Swapping side chains in a nanobody against holo-[acyl-carrier-protein] synthase

The starting design is a nanobody modelled against helices and loops of its target, bacterial holo-[acyl-carrier-protein] synthase.

Starting design: QVQLQESGGGLVQAGGSLRLSCAASGNINSITAMGWYRQAPGKEREFVASITSKGNTLYADSVKGRFTISRDNAKNTVYLQMNSLKPEDTAVYYCAVFVRLNPRSPFELPYWGQGTQVTVSS

Target: MAVIGVGIDVCDLDRFAASMERTPGLRDRLFTPAEAARPLASLAARFAAKEALAKALGAPAGLAWHDAEVFSEESGRPRFDLRGTVRARADQLGVVHVHVSLSHDAGIASAVVVLES

Co-folded model of the target and the binder:
Amino acid sequence: MAVIGVGIDVCDLDRFAASMERTPGLRDRLFTPAEAARPLASLAARFAAKEALAKALGAPAGLAWHDAEVFSEESGRPRFDLRGTVRARADQLGVVHVHVSLSHDAGIASAVVVLES
Amino acid sequence: QVQLQESGGGLVQAGGSLRLSCAASGNINSITAMGWYRQAPGKEREFVASITSKGNTLYADSVKGRFTISRDNAKNTVYLQMNSLKPEDTAVYYCAVFVRLNPRSPFELPYWGQGTQVTVSS
């Protein structure tokens, strides 16, 4: 097995909140119905996670927001469910395992993604 | 602000071929990729294939090796050559364009055409 890609992203909570307020419907455009009900800080972390995932995949054009869903295991551990365009890109690169970690503190949400073969 | 015109659907026997085309017009400057989704009766819309303005392609596993996507950048037109068609390929095929919301974000939103019916009989 080998590391195929790594991505990291940080998201300012106040700026994220302002963007959501400024653009009605943005929440539903970025997040699946399962994700969209979560609190703002959780959404900012998921936004950072999707950005980090896209960077790890090489930041190609044509990745749809809803094709990367973050869910939590019963333990609270975040996981990705990859579909459609994102699944197709991951398969193209030979990705077998997707690792994600989320954090938020000091007004910042952050995420790191590691892709393994 | 983007208008999509699909064509090329129809009825074909299993093992046959069809070629779909889709022309984009209007506010096309923000389009980074074009592609195709499909929706069979009672199923969710699923990704089929896409191609970027630079020619990079993605395919769903179910169509890989049978379908080929291509693009004419001068005409803002995408084509889907569908070979070795199976009854399972029967669906409404939707042209999709991918538009970047924020230049700093790599993720995009798809916008859909009205669709064209493809029916593959046994």
């Amino acid at each position: 097995m080998a590391v195929i890609g790594v991505g990291i992203d940080v998201c300012d909570l106040d700026r994220f909140a302002a963007s959501m307020e400024r653009t009605p419907g943005l929440r539903d455009r970025l997040f699946t119905p399962a994700e969209a009900a979560r609190p703002l800080a959780s959404l900012a972390a998921r936004f950072a996670a999707k950005e980090a995932l896209a960077k790890a995949l090489g930041a190609p054009a044509g990745l749809a927001w809803h094709d990367a869903e973050v869910f939590s295991e019963e333990s609270g551990r975040p996981r990705f469910d990859l579909r459609g365009t994102v699944r197709a890109r991951a398969d193209q690169l030979g990705v077998v395992h997707v690792h994600v970690s989320l954090s938020h503190d000091a007004g910042i949400a952050s995420a790191v993604v590691v892709l393994e073969s | 602000q983007v208008q999509l015109q699909e064509s090329g659907g129809g009825l074909v026997q299993a093992g046959g071929s069809l070629r779909l085309s889709c022309a984009a017009s209007g506010n096309i400057n923000s389009i980074t990729a074009m592609g195709w989704y499909r929706q069979a009766p009672g199923k969710e819309r699923e990704f089929v294939a896409s191609i970027t303005s630079k020619g990079n392609t993605l395919y769903a596993d179910s169509v890989k090796g049978r379908f080929t996507i291509s693009r004419d950048n001068a005409k803002n037109t995408v084509y889907l050559q569908m070979n070795s068609l199976k009854p399972e390929d029967t669906a409404v095929y939707y042209c999709a364009v991918f538009v970047r919301l924020n230049p700093r974000s790599p993720f995009e939103l798809p916008y859909w055409g009205q669709g064209t019916q493809v029916t593959v009989s046994s």

Residues are numbered sequentially along each chain, not by an antibody scheme. The binder's CDR3 loop makes most of the contact, setting Phe107 in a pocket that includes target Lys50, Ala54, Leu63 and Trp65. CDR2 meets the target helix bearing Ala88, Arg89 and Gln92.

Structures and binding changes alike come from a model's predictions, not from measurement. Each variant is built on and compared with the template, the best design so far.

1. Problem: Binder Phe98, in CDR3, rests on target Gly62 and Thr85. What does Phe98Ser do? Solution: Predicted affinity falls. Serine only grazes Gly62, and binder Pro110 loses contact with target Ala64, suggesting that the ring both fills space and supports the loop.

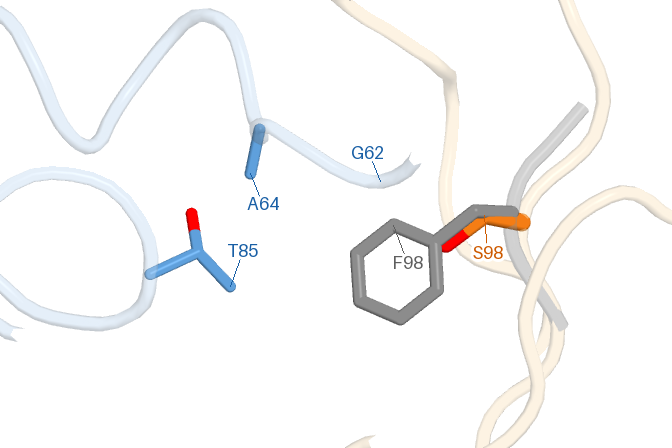
Phe98Ser, with the old side chain gray, the new one orange, and target Gly62, Ala64 and Thr85 blue. Throughout, dashed lines are the polar contacts of just the one model drawn; only those that persist from model to model count as bonds in the text.

2. Problem: How does Phe98Asn, replacing the same ring with an amide, fare? Solution: The variant is a far poorer predicted binder. It cannot be placed reliably on the target, so no contacts explain the size of the drop.

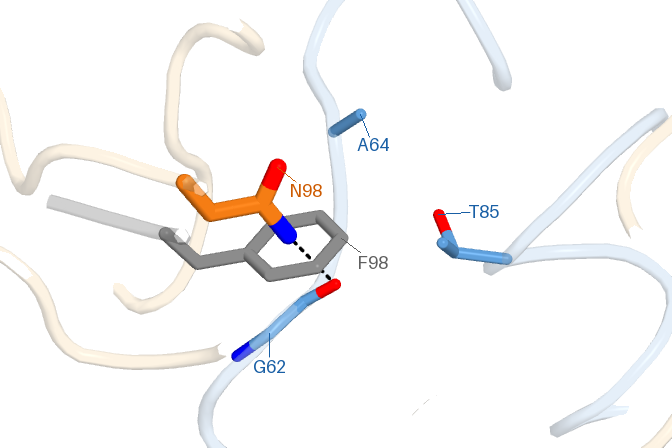
Phe98Asn beside target Gly62, Ala64 and Thr85.

3. Problem: Binder Leu58, in CDR2, lies against target Ala88 and Arg89. What follows from Leu58Phe? Solution: Predicted affinity falls steeply. No dependable bound structure emerges; perhaps the ring is too bulky for this helix surface.

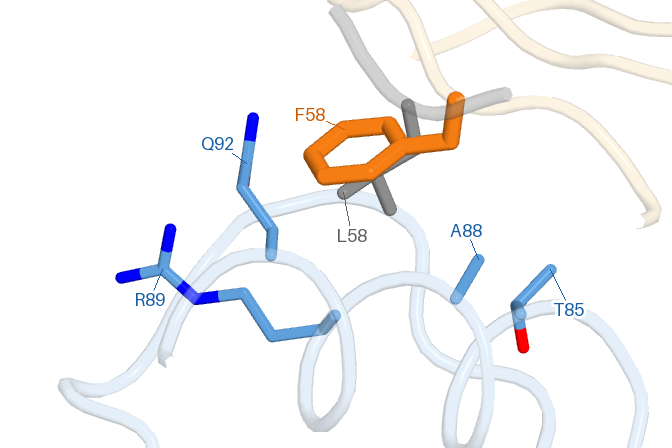
Leu58Phe with target Thr85, Ala88, Arg89 and Gln92.

4. Problem: Binder Tyr59, in CDR2, just brushes target Ala88. What does Tyr59Arg change? Solution: Predicted binding is about the same, and the template stays. Binder Leu58 gains contact with target Thr85, but the arginine remains peripheral, probably too distant for its charge to matter.

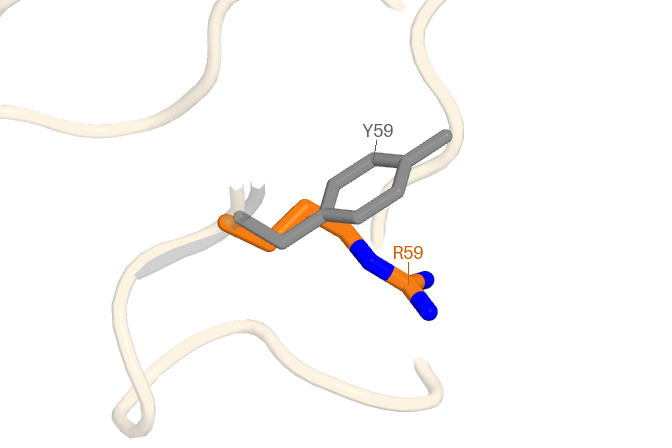
Tyr59Arg, with no target residue near enough to draw.

5. Problem: Binder Thr32, in CDR1, lightly touches target Ala61 and Gly62. What comes of Thr32Asn? Solution: Predicted affinity hardly moves, and the swap is not kept. Asparagine skims Ala61, while new contacts from binder Leu101 to target Leu26 and binder Pro106 to target Glu51 bring no evident benefit.

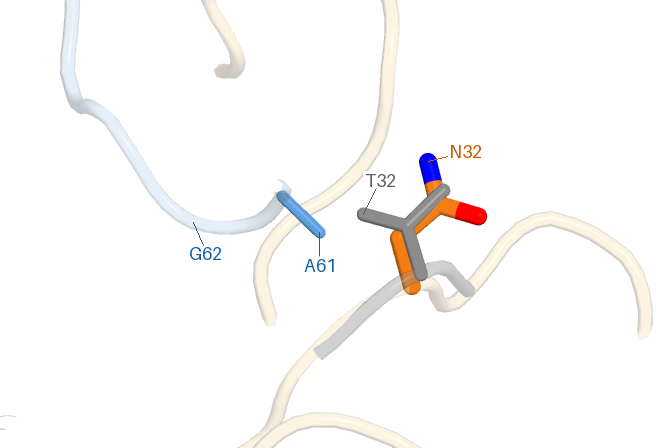
Thr32Asn near target Ala61 and Gly62.

6. Problem: Binder Glu108, in CDR3, hydrogen-bonds to the backbone of target Gly62, while its own backbone pairs with target Leu63 and Trp65. What does Glu108Ala do? Solution: Predicted affinity rises, and this variant becomes the template. The pairing survives, and binder Pro106 gains a backbone hydrogen bond with Gly62. A small, uncharged side chain may let the two loops settle together.

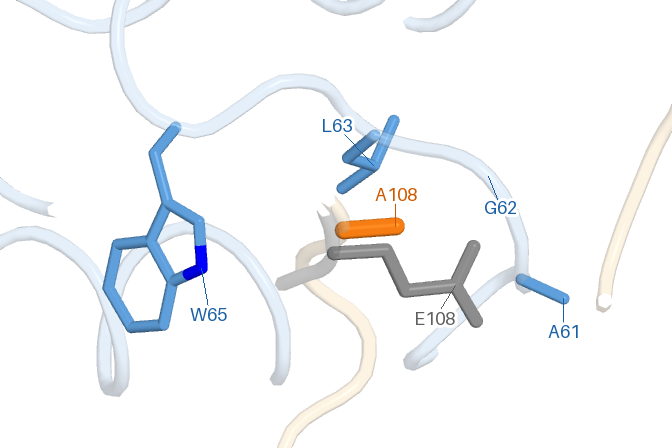
Glu108Ala with target Ala61, Gly62, Leu63 and Trp65.

7. Problem: The backbone of binder Thr57, in CDR2, hydrogen-bonds to target Gln92, and binder Leu109, in CDR3, leans on target Arg29 and Trp65. How do Thr57Met and Leu109Ala fare together? Solution: The pair is computed to be unfavorable. Methionine keeps the bond, but alanine scarcely reaches Trp65, and binder Pro110 leaves target Ala64. Lost packing is a plausible cause, though neither swap is tested alone.

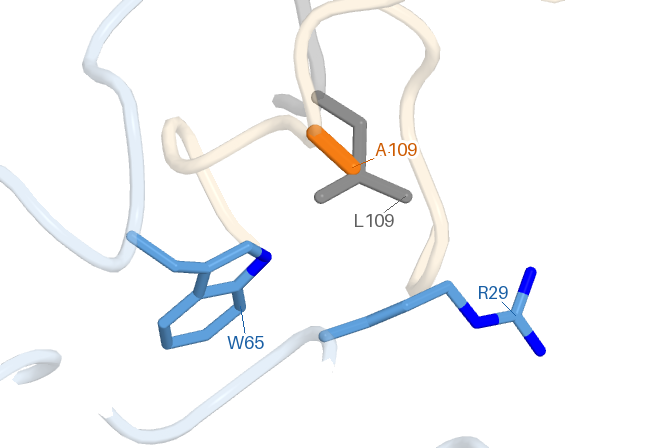
Leu109Ala beside target Arg29 and Trp65.

8. Problem: What if Leu109Gln alone replaces that leucine against target Arg29 and Trp65? Solution: Predicted binding is essentially level, and leucine stays. Glutamine touches both only faintly, and binder Ala108 loses its backbone bond to Trp65. Close packing at position 109 therefore seems dispensable.

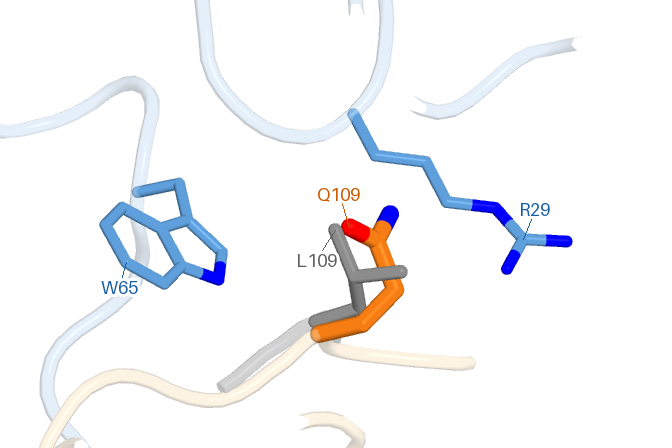
Leu109Gln beside target Arg29 and Trp65.

9. Problem: Phe98Ile exchanges the binder's ring on target Gly62 and Thr85 for a branched hydrocarbon. What happens? Solution: The variant is a much poorer predicted binder. Isoleucine holds Gly62 but loses Thr85, binder Pro110 parts from target Ala64, and binder Asp61 nears the like-charged target Asp91. Hydrophobicity alone apparently cannot replace the ring's shape and reach.

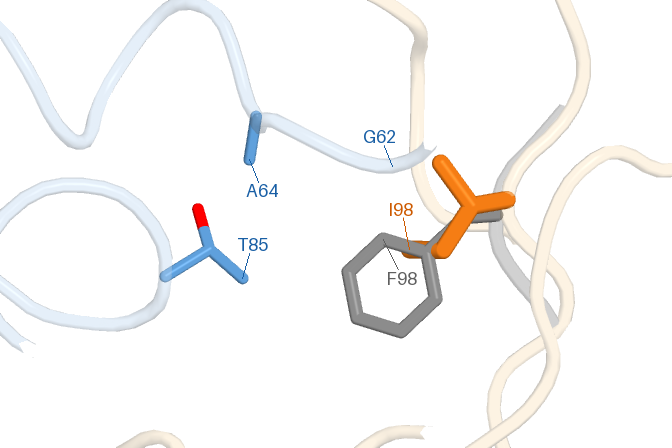
Phe98Ile with target Gly62, Ala64 and Thr85.

10. Problem: Binder Pro106, in CDR3, touches target Ala54 and Ala59 and bonds to Gly62, while binder Leu109 meets target Arg29 and Trp65. What do Pro106Tyr and Leu109Arg do together? Solution: Predicted affinity falls. Tyrosine adds target Lys55 but loses the Gly62 bond, and arginine sits against the positive Arg29. Charge repulsion may contribute, but the two swaps cannot be separated.

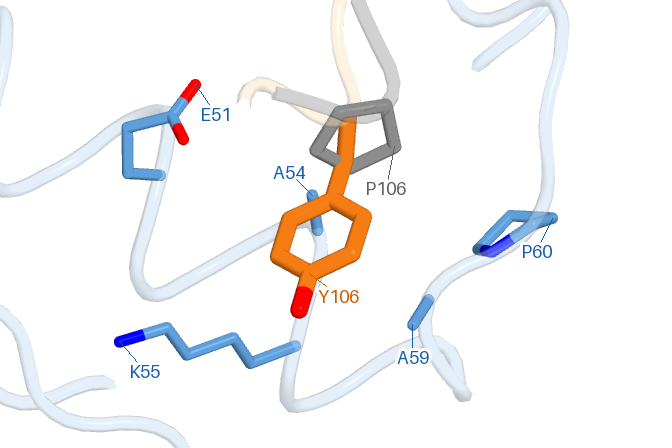
Pro106Tyr among target Glu51, Ala54, Lys55, Ala59 and Pro60.

11. Problem: Binder Ala108 pairs through its backbone with target Leu63 and Trp65. How does Ala108Met compare? Solution: The swap is computed to be unfavorable. Methionine keeps the pairing and adds contact with target Ala61 and Gly62, but binder Pro106 loses its bond to Gly62. As with glutamate, a long side chain may crowd the loops.

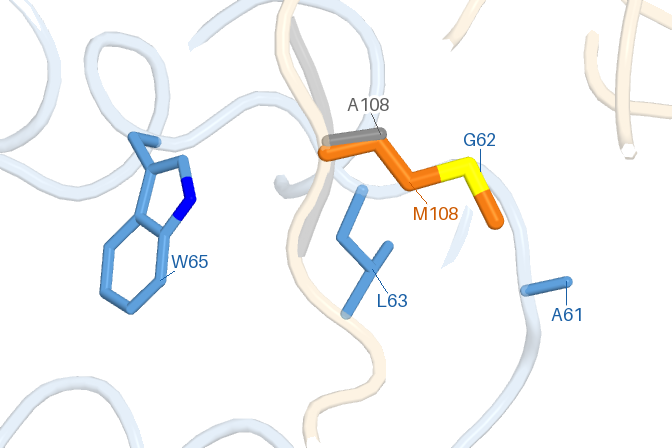
Ala108Met with target Ala61, Gly62, Leu63 and Trp65.

12. Problem: Tyr59Trp enlarges the binder ring that grazes target Ala88. What is the effect? Solution: Predicted affinity holds steady, and tyrosine stays. Tryptophan makes the same marginal contact, again suggesting a position outside the working interface.

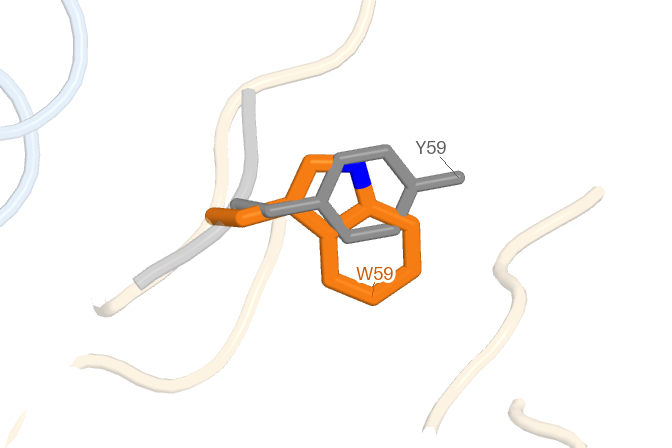
Tyr59Trp, with no target residue close enough to show.

13. Problem: Binder Pro106 still contacts target Ala54, Ala59 and Gly62. What does Pro106Phe do? Solution: Predicted binding is about unchanged, so the template keeps proline. Phenylalanine adds target Lys55 and trades the Gly62 backbone bond for one to target Glu51. Binder Leu101 gains target Phe47 and Trp65, while binder Ser105 loses Trp65. These gains and losses may cancel.

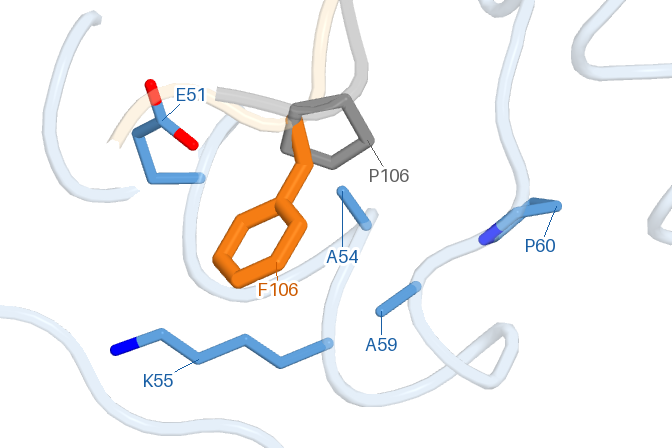
Pro106Phe among target Glu51, Ala54, Lys55, Ala59 and Pro60.

14. Problem: Leu58Ile moves a branch in the binder side chain lying on target Ala88 and Arg89. What results? Solution: The variant is a poorer predicted binder. Both contacts persist, so they do not explain the decline. Binder Asp61 again approaches target Asp91, which could add repulsion.

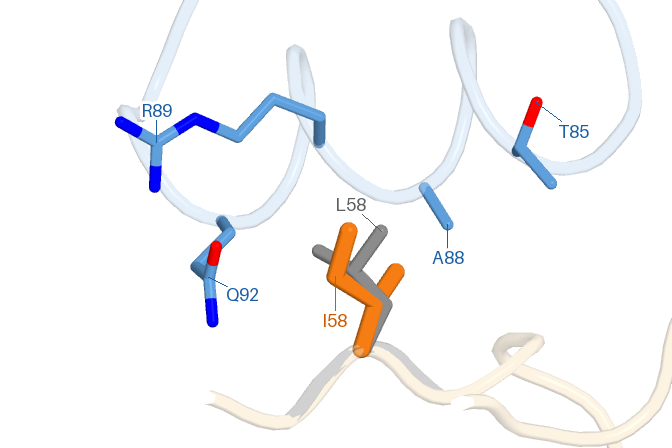
Leu58Ile with target Thr85, Ala88, Arg89 and Gln92.

15. Problem: Binder Phe107 nestles among target Lys50, Ala54, Leu63, Ala64, Trp65 and Ala68. How does Phe107Ile fare? Solution: Predicted affinity falls sharply. Isoleucine keeps all but Ala68, and neighboring CDR3 contacts rearrange. These changes do not clearly account for so large a loss, but branching next to the backbone may fit the pocket badly.

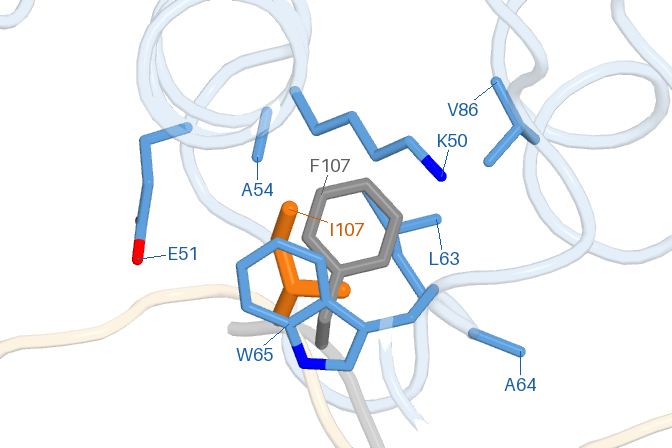
Phe107Ile amid target residues including Lys50, Ala54, Leu63 and Trp65.

16. Problem: Binder Thr32 skims target Ala61 and Gly62, and binder Phe107 occupies the pocket just described. What do Thr32Asp and Phe107Met do together? Solution: The variant is a better predicted binder and becomes the template. Aspartate settles on Ala61, and methionine retains target Lys50, Ala54, Leu63 and Trp65. Binder Leu101 gains target Leu30 and Phe47, while binder Pro106 meets target Glu51 and loses its Gly62 bond. Flexible, unbranched methionine may fit where isoleucine does not, though neither swap can be credited alone.

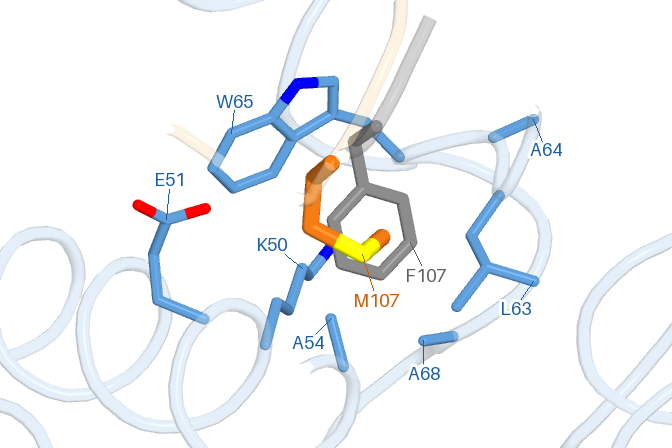
Phe107Met amid target residues including Lys50, Ala54, Leu63 and Trp65.

17. Problem: Binder Pro106 now lies against target Glu51, Ala54 and Ala59. What does Pro106Phe do in this template? Solution: The swap is computed to be favorable and is kept. The ring rests on target Lys55 and Ala59, and the backbones of binder Phe106 and Met107 both hydrogen-bond to Glu51. Replacing proline frees a backbone NH, which suits a carboxylate. Since this swap is neutral in variant 13, its benefit appears to depend on binder Asp32, Met107 or both.

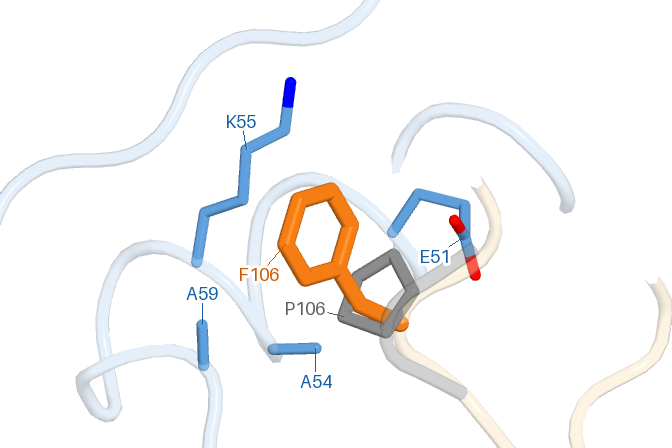
Pro106Phe with target Glu51, Ala54, Lys55 and Ala59.

The best design overall carries Thr32Asp, Pro106Phe, Phe107Met and Glu108Ala. It is a far better predicted binder than the start, with a confidently modelled interface.

Final design: QVQLQESGGGLVQAGGSLRLSCAASGNINSIDAMGWYRQAPGKEREFVASITSKGNTLYADSVKGRFTISRDNAKNTVYLQMNSLKPEDTAVYYCAVFVRLNPRSFMALPYWGQGTQVTVSS

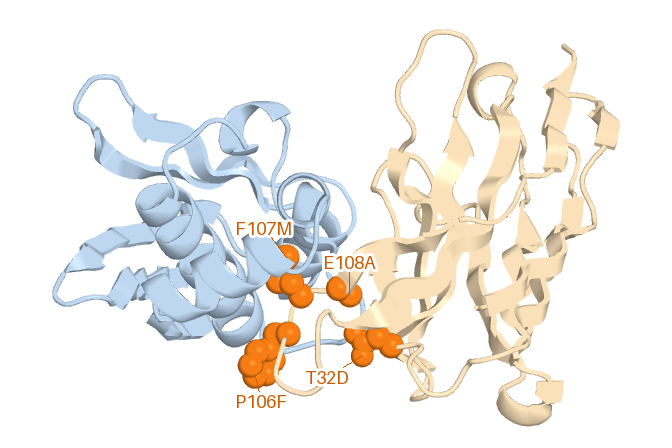
The final complex, with the target pale blue, the binder pale orange and the changed side chains as orange spheres.

Against this target, the predictions favor a CDR3 that combines hydrophobic packing with backbone hydrogen bonds. They prefer a small alanine at binder position 108, where the backbone pairs with target Leu63 and Trp65. They also favor flexible methionine at 107, tested only alongside aspartate at 32, and in that setting phenylalanine at 106, whose backbone joins binder Ser105 in engaging target Glu51. Binder Leu101 adds nonpolar contact with target Leu30, Phe47 and Trp65.

The predictions also favor keeping the binder's aromatic Phe98 against target Gly62 and Thr85, and its Leu58 against target Ala88 and Arg89, while position 59 seems tolerant. They argue against isoleucine at binder positions 58, 98 and 107, long side chains at 108 and, less certainly, like charges near target Arg29 or Asp91.